# Changing a nanobody against ribosomal protein L7ae

Target, 50S ribosomal protein L7ae from Eubacteriales: MLNKEKAASLLGLAMKAGQVVSGEFSAEKTIRSGKAHLVILSEDASENTRKKFTNMAVWYKVPVTEFLPKADLGRRIGKGERSVAAVTDKNLAEAIKKQLGIQTEA

Starting nanobody, numbered sequentially: QWQLVESGGGLVQAGGSLRLSCTASGFGSKIEGFGWYRQTAGNEREWVAFIDDWGDFYYADSVKGRFTISRDNAKNTVYLQMNSLKPEDTAVYYCAARDPHPYETSWGQGTPVTVSS

Co-folded model of the target and the binder:
Amino acid sequence: MLNKEKAASLLGLAMKAGQVVSGEFSAEKTIRSGKAHLVILSEDASENTRKKFTNMAVWYKVPVTEFLPKADLGRRIGKGERSVAAVTDKNLAEAIKKQLGIQTEA
Amino acid sequence: QWQLVESGGGLVQAGGSLRLSCTASGFGSKIEGFGWYRQTAGNEREWVAFIDDWGDFYYADSVKGRFTISRDNAKNTVYLQMNSLKPEDTAVYYCAARDPHPYETSWGQGTPVTVSS
Repeated sequence: MLNKEKAASLLGLAMKAGQVVSGEFSAEKTIRSGKAHLVILSEDASENTRKKFTNMAVWYKVPVTEFLPKADLGRRIGKGERSVAAVTDKNLAEAIKKQLGIQTEA
Repeated sequence: QWQLVESGGGLVQAGGSLRLSCTASGFGSKIEGFGWYRQTAGNEREWVAFIDDWGDFYYADSVKGRFTISRDNAKNTVYLQMNSLKPEDTAVYYCAARDPHPYETSWGQGTPVTVSS
């Protein structure tokens, strides 16, 4: 069963575990270095931000999803508003993906 | 008022086992879970394992398969069973409960673990 509240809670846990970077500069650097395992775009990210990070995530083969308004994304990770975040722990990224229904079975 | 008390640390040889306990009291409404962190001198505190309110377990890659987190809800106690210990596991281990309120994590005083080669 999908659980968006659990996904948001896990994102906060991942941040406390030191496994979330946020903001366009930090997220871009993290994706390009191969350290990102999930990219989260806020539901209200600008079209430019959405296009940039969707294209980047696809190129680097990192799952990307839209989740939470900017205010809530920032709040869950203890920051101000955030349009983009990247999860850097594989296991926590998979747990978040599961709760959001992002499962790609071969 | 949050209180977290860790115990079970000590000196152990590489390949050995140790079980940490953390008893929690006084935490308020929505707690997003309990976790274990560790810290070596001069470094940031590192996440080790977490158990959430839905009963799921999460582990850092460095300990996966060797450490097991568990919970006794009746005693408000979280355990960390540490097997196949390595010198790299030497650290002060902290229990933490995550509060969704802005940026407050309740920490215990820490329990030192030393793994000799």

Every structure here, and every gain, loss or tie, is computed rather than measured.

## Threonine 105 to methionine

Q: Would you expect this CDR3 change to help the binder engage the target?

A: No, predicted engagement seems unaffected. Thr105 only grazes target Lys16, while methionine packs against it and binder Tyr103 gains contact with target Arg75. These additions bring no clear benefit, so the starting design remains the parent, on which changes are made.

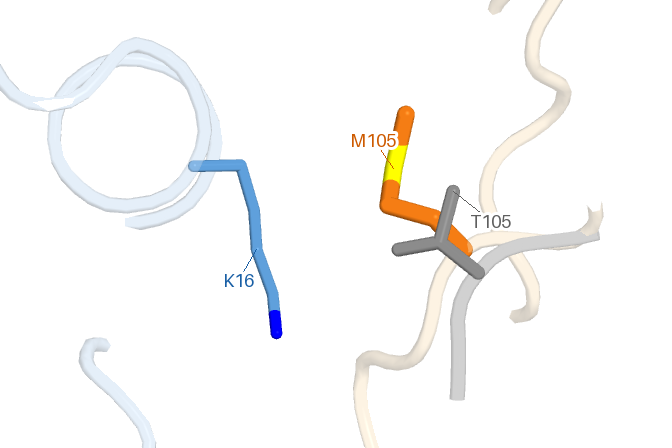
Threonine 105 to methionine beside target Lys16, with the old side chain gray, the new one orange and the target blue. Throughout, dashed lines are the polar contacts of just the one model drawn; a bond that most other predictions lack is treated as absent in the text.

## Aspartate 52 to tryptophan, arginine 98 to aspartate

Q: After these changes, how well does the design bind?

A: Far less well, the prediction says, with no reliable placement on the target. In the parent, Asp52 forms a salt bridge with target Lys6, and Arg98 hydrogen-bonds to the backbone of target Gly12 and Arg76. Neither replacement can do the same job, so either could be responsible.

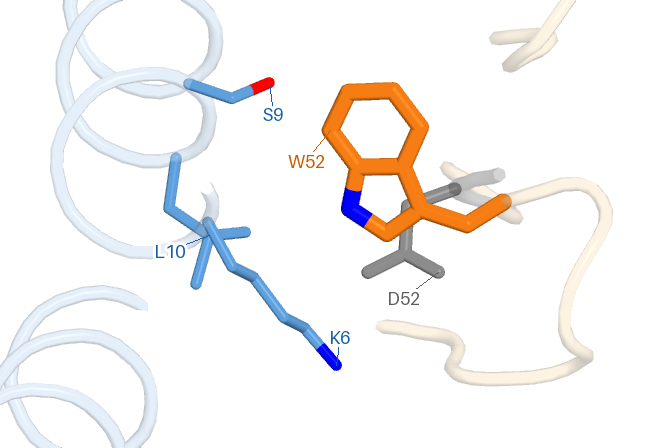
Aspartate 52 to tryptophan, overlaid on the parent's pose near target Lys6, Ser9 and Leu10.

## Phenylalanine 50 to valine, tryptophan 54 to threonine

Q: How would you rate this CDR2 pair for binding?

A: Very harmful, most likely; no dependable complex is predicted. Phe50 rests on target Leu13, and Trp54 on target Lys6 and Ser9. The smaller replacements may not reach this helical surface.

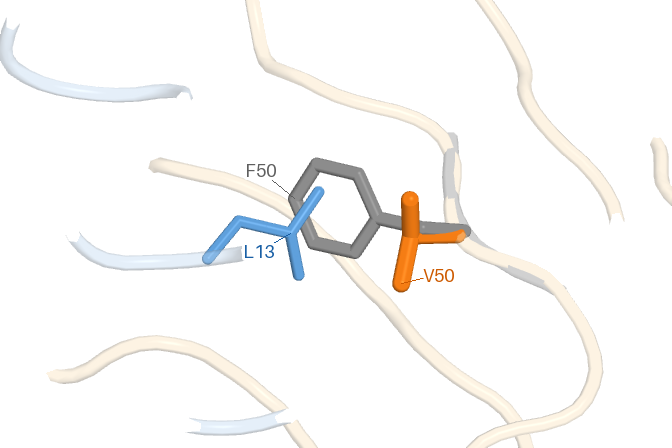
Phenylalanine 50 to valine, overlaid on the parent's pose beside target Leu13.

## Phenylalanine 50 to tyrosine, aspartate 52 to glutamate

Q: Do these changes favour binding or disfavour it?

A: They strongly disfavour predicted binding, leaving the pose uncertain. Tyrosine adds a hydroxyl near the target's nonpolar Leu13, while glutamate lengthens the side chain that pairs with target Lys6. Either could upset a close fit.

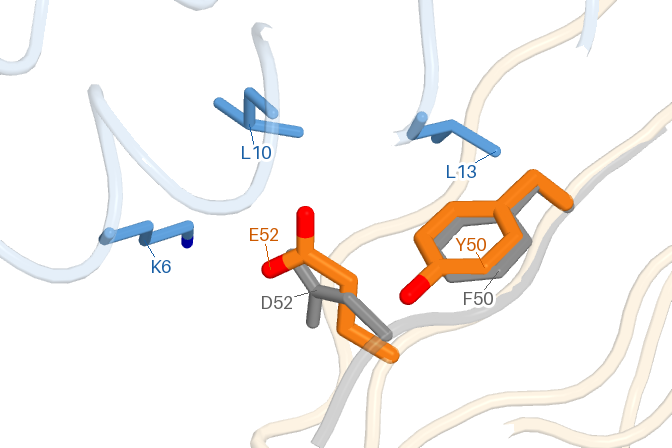
Phenylalanine 50 to tyrosine and aspartate 52 to glutamate, overlaid on the parent's pose near target Lys6, Leu10 and Leu13.

## Glutamate 32 to tyrosine, arginine 98 to lysine

Q: Does this pair cost us anything in binding?

A: Yes, a great deal of predicted binding, and no clear pose remains. Tyrosine cannot keep the salt bridge from Glu32, in CDR1, to target Arg76. Lysine stays positive but may not reproduce arginine's hydrogen bonds to the target backbone.

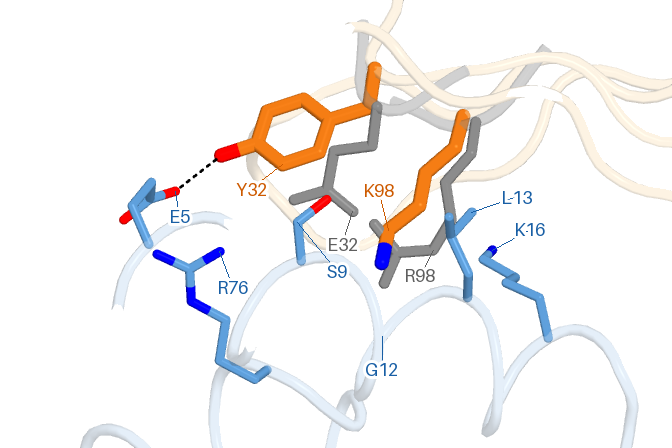
Glutamate 32 to tyrosine and arginine 98 to lysine, with target residues including Gly12, Lys16 and Arg76.

## Tyrosine 59 to threonine

Q: Would you expect this CDR2 change to help engagement?

A: No, it is expected to hinder engagement, and the binder's placement becomes doubtful. Tyr59 makes a backbone hydrogen bond to target Asn91, which threonine could also make, so that contact does not explain the loss.

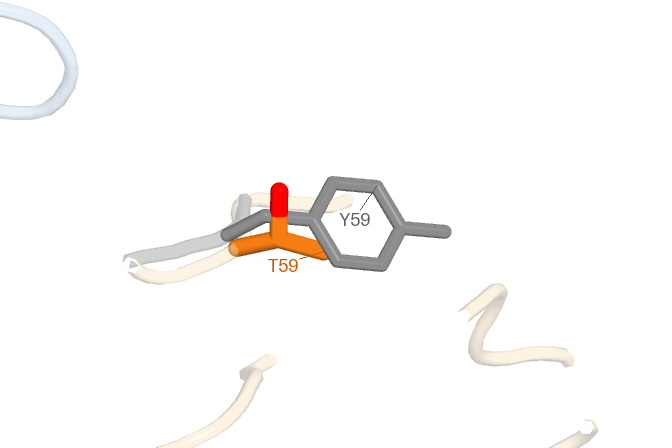
Tyrosine 59 to threonine, with no target residue close enough to draw.

## Tyrosine 58 to leucine, tyrosine 103 to threonine

Q: With both tyrosines replaced, how well does the design bind?

A: Probably far less well; no convincing complex is modelled. Tyr58 in CDR2 lies against target Leu10, Leu92 and Ala95, and Tyr103 in CDR3 against target Gly78. Leucine may fit the nonpolar patch less well than a flat ring, though the two effects cannot be separated.

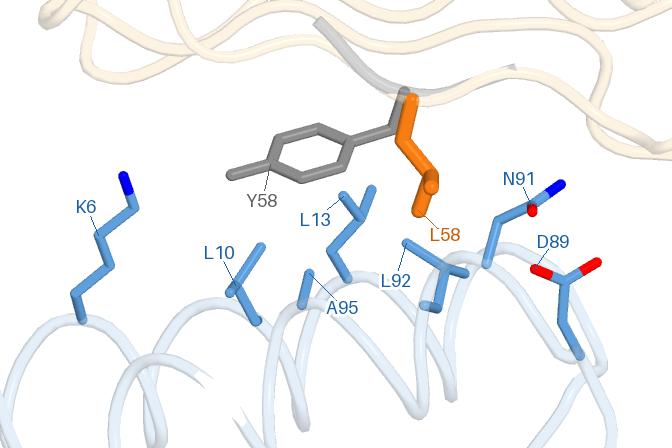
Tyrosine 58 to leucine, overlaid on the parent's pose near target Leu10, Leu92 and Ala95.

## Glutamate 32 to threonine

Q: How would you rate this change for binding?

A: Neutral, by prediction, and the parent stays. The salt bridge to target Arg76 disappears, as does binder Arg98's packing against target Gly12. Both appear dispensable, perhaps because water competes well for a surface charge pair.

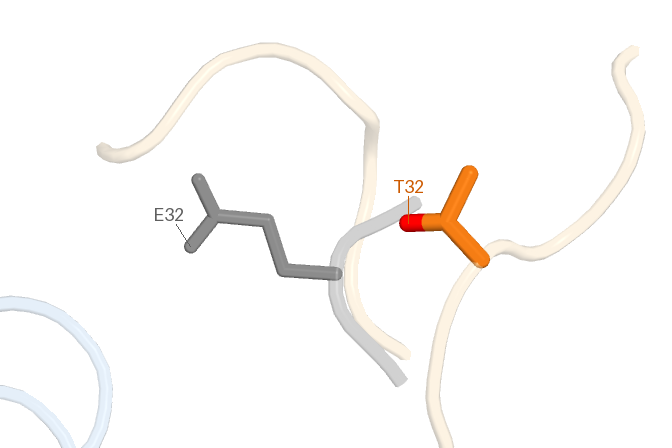
Glutamate 32 to threonine, with the parent overlaid on the new pose and no target residue near enough to draw.

## Tryptophan 54 to asparagine

Q: Does this change favour binding or disfavour it?

A: It sharply disfavours modelled binding, with no trustworthy pose. Tryptophan's broad ring covers target Lys6 and Ser9, and a small polar amide probably cannot replace that surface.

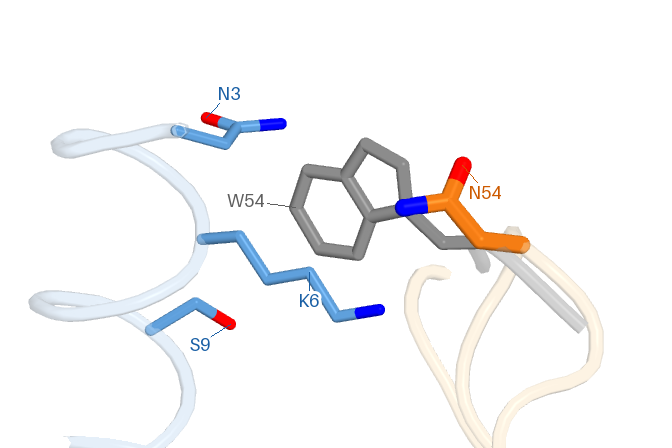
Tryptophan 54 to asparagine, overlaid on the parent's pose near target Asn3, Lys6 and Ser9.

## Tyrosine 58 to phenylalanine, tyrosine 103 to glutamate

Q: Do these changes cost us any binding?

A: Yes, the predicted loss is large and the pose unsettled. Phenylalanine keeps a ring for target Leu10, Leu92 and Ala95 but drops the hydroxyl. Glutamate replaces the ring on target Gly78 with a negative charge. Either might matter.

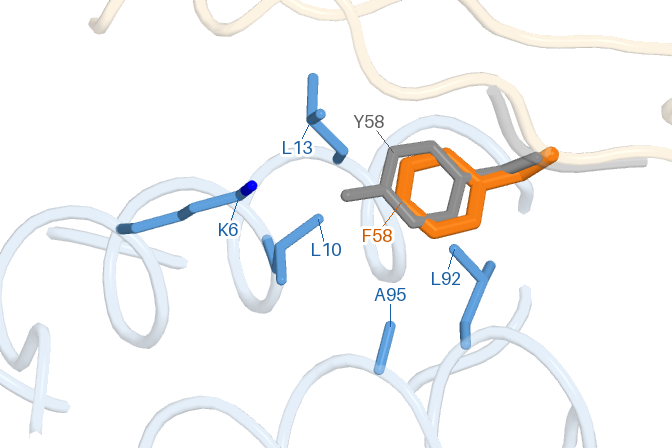
Tyrosine 58 to phenylalanine, with target residues including Leu10, Leu92 and Ala95.

## Tryptophan 54 to histidine, arginine 98 to asparagine

Q: Would you expect this pair to help engagement?

A: No, it should hinder it severely; the prediction finds no firm placement. Histidine offers target Lys6 and Ser9 a smaller ring, and asparagine may be too short to reach the backbone of target Gly12 and Arg76.

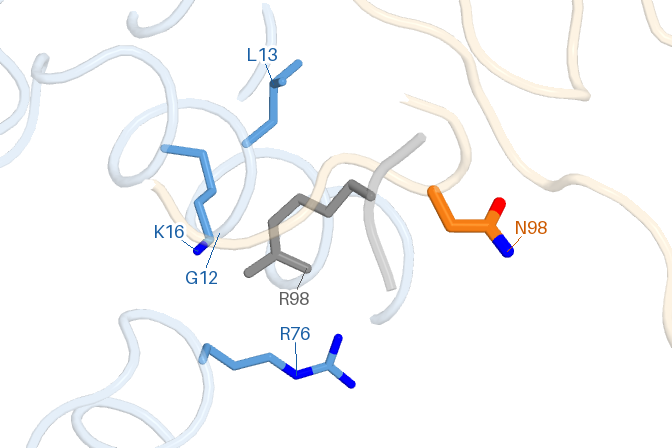
Arginine 98 to asparagine, overlaid on the parent's pose near target Gly12, Leu13, Lys16 and Arg76.

## Tyrosine 58 to phenylalanine

Q: After this change alone, how well does the design bind?

A: Probably far less well, with no credible pose computed. Removing the hydroxyl is enough, even with binder Tyr103 intact. Packing against target Leu10, Leu92 and Ala95 does not explain why the hydroxyl matters.

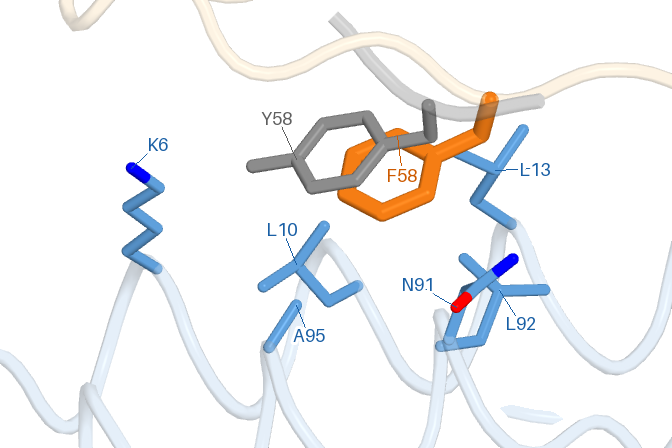
Tyrosine 58 to phenylalanine, with target residues including Leu10, Asn91, Leu92 and Ala95.

## Tyrosine 103 to arginine

Q: How would you rate this change for binding?

A: Beneficial, by prediction, and this design becomes the parent. Tyr103 leans on target Gly78, whereas arginine holds no steady contact. Contacts therefore leave the gain unexplained, though an effect on loop shape or charge is possible.

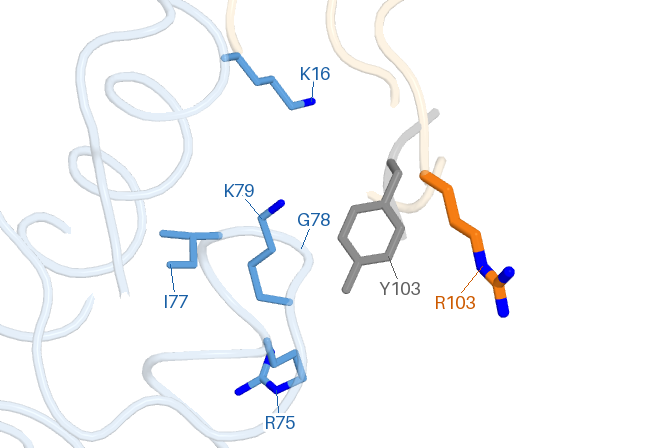
Tyrosine 103 to arginine, with target residues including Arg75, Gly78 and Lys79.

## Proline 100 to aspartate, glutamate 104 to glycine

Q: Does this CDR3 pair favour binding or disfavour it?

A: Neither, the prediction suggests, so it is not kept. Neither original residue holds the target steadily. Afterwards Asp100 still does not, and Gly104 merely brushes target Lys16, consistent with peripheral positions.

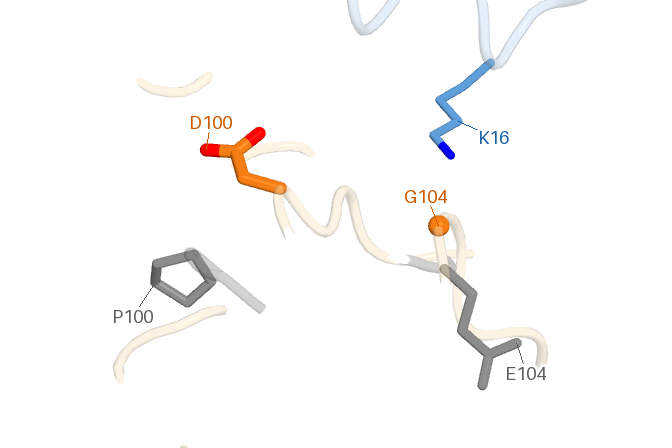
Proline 100 to aspartate and glutamate 104 to glycine, with target Lys16.

## Phenylalanine 50 to tryptophan

Q: Does this change cost us anything in binding?

A: Yes, predicted binding falls. In this parent Phe50 touches target Leu13 and Ala17. Tryptophan keeps only Leu13, and binder Trp54 loses target Glu5, suggesting that the larger ring shifts the fit of CDR2.

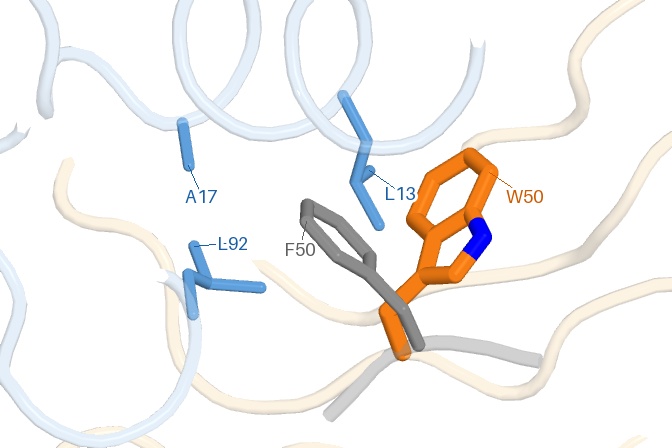
Phenylalanine 50 to tryptophan, with target Leu13, Ala17 and Leu92.

## Arginine 98 to threonine, proline 102 to serine

Q: Would you expect this CDR3 pair to help engagement?

A: Yes, it is predicted to help, and both changes join Arg103 in the parent. By now Arg98 only skims target Ser9 and Lys16. Threonine packs against that lysine and removes a nearby positive charge, which may ease repulsion. Binder position 102 has no steady contact either way, but could alter the loop, so neither change earns sole credit. The gain comes despite binder Phe50 losing target Ala17 and binder Tyr59 losing its bond to target Asn91.

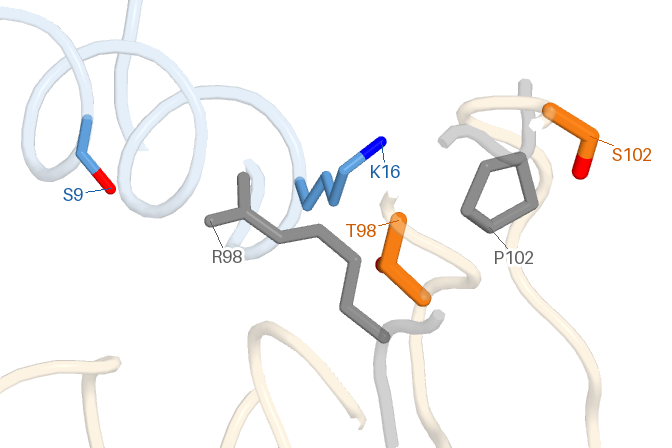
Arginine 98 to threonine and proline 102 to serine, with target Ser9 and Lys16.

## Threonine 105 to methionine

Q: After this change to the current parent, how well does the design bind?

A: Better than before, by prediction, and it is carried forward. Threonine's hydrogen bond to target Lys16 gives way to methionine packing, plausibly along the lysine's hydrocarbon stem. The same change is neutral in the starting design, so its value seems to depend on the altered CDR3.

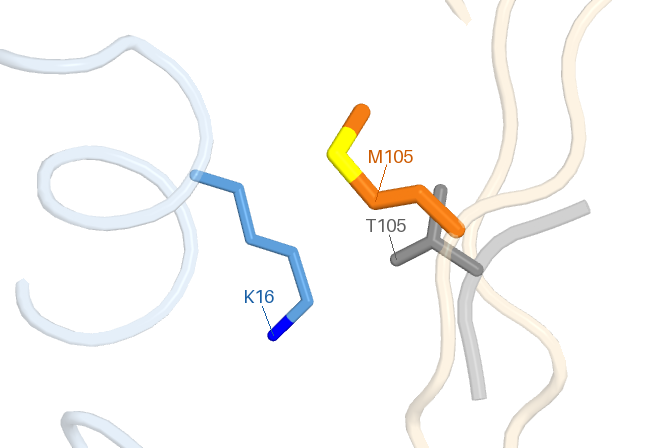
Threonine 105 to methionine beside target Lys16.

## Aspartate 52 to alanine, tryptophan 54 to asparagine

Q: How would you rate this pair for binding?

A: Very harmful, most likely, with no secure pose predicted. Asp52 pairs with target Lys6 and touches target Leu10, while Trp54 covers target Glu5, Lys6 and Ser9. The changes remove both charge and ring, and the revised CDR3 apparently cannot compensate.

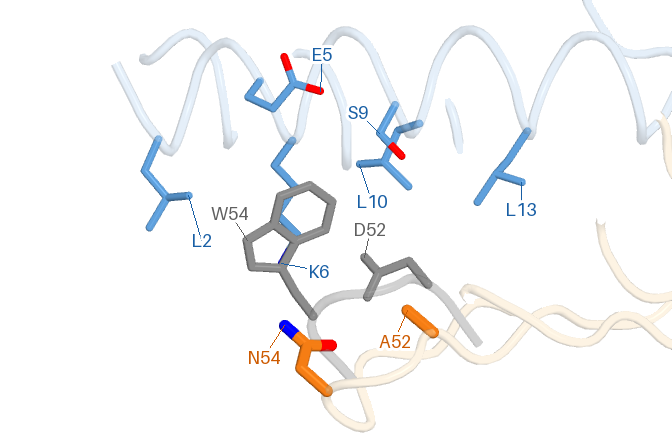
Aspartate 52 to alanine and tryptophan 54 to asparagine, overlaid on the parent's pose near target Glu5, Lys6, Ser9 and Leu10.

## Tyrosine 59 to leucine

Q: Does this change favour binding or disfavour it?

A: It strongly disfavours predicted binding. The backbone hydrogen bond to target Asn91 survives, but binder Phe50 loses contact with target Leu92. Since threonine also does poorly here, tyrosine may support the interface indirectly by holding CDR2 in shape.

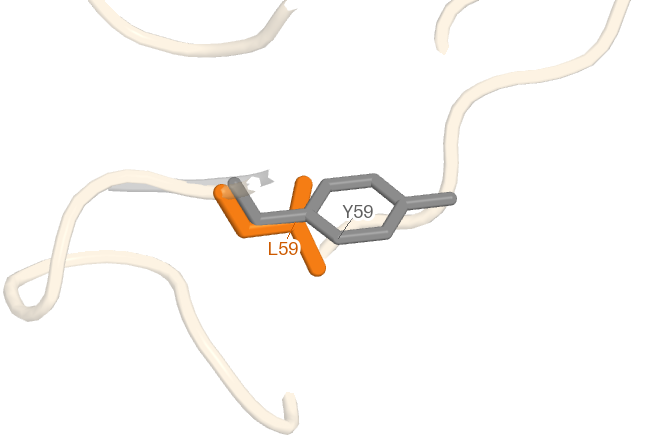
Tyrosine 59 to leucine, with no target residue close enough to draw.

## What this target wants from a binder

The best design carries arginine 98 to threonine, proline 102 to serine, tyrosine 103 to arginine and threonine 105 to methionine. It is predicted to bind far better than the start, with moderate confidence in its modelled interface.

Final sequence: QWQLVESGGGLVQAGGSLRLSCTASGFGSKIEGFGWYRQTAGNEREWVAFIDDWGDFYYADSVKGRFTISRDNAKNTVYLQMNSLKPEDTAVYYCAATDPHSREMSWGQGTPVTVSS

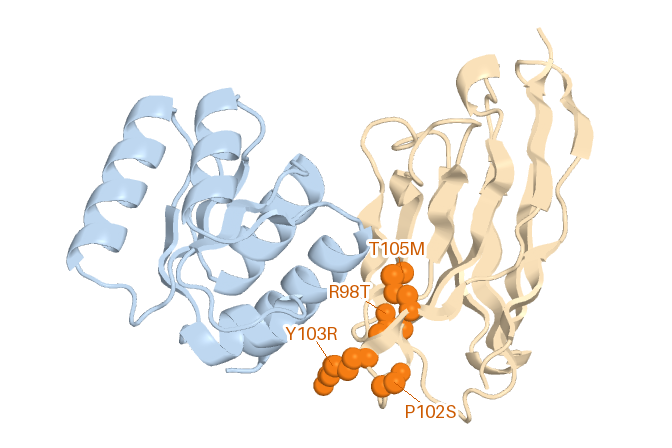
The final complex, with the target pale blue, the binder pale orange and the changed side chains as orange spheres.

The predictions favour keeping CDR2 as it is against the target's helices. Binder Phe50 and Tyr58 supply rings for the nonpolar patch of target Leu10, Leu13, Leu92 and Ala95. Binder Asp52 and Asp56 offer negative charges to target Lys6, with Trp54 providing a broad ring alongside. Binder Tyr59 and Asp61 hydrogen-bond to target Asn91, and framework Tyr37 and Trp47 meet target Ala17. Of these, positions 37, 47, 56 and 61 are untested, and 52 is changed only in pairs.

CDR3 offers the room to improve. There the predictions favour uncharged Thr98 and Met105 packed against target Lys16, in a loop that also carries Ser102 and Arg103. They argue against shrinking binder Trp54, enlarging Phe50, replacing Tyr59 or removing even the hydroxyl of Tyr58.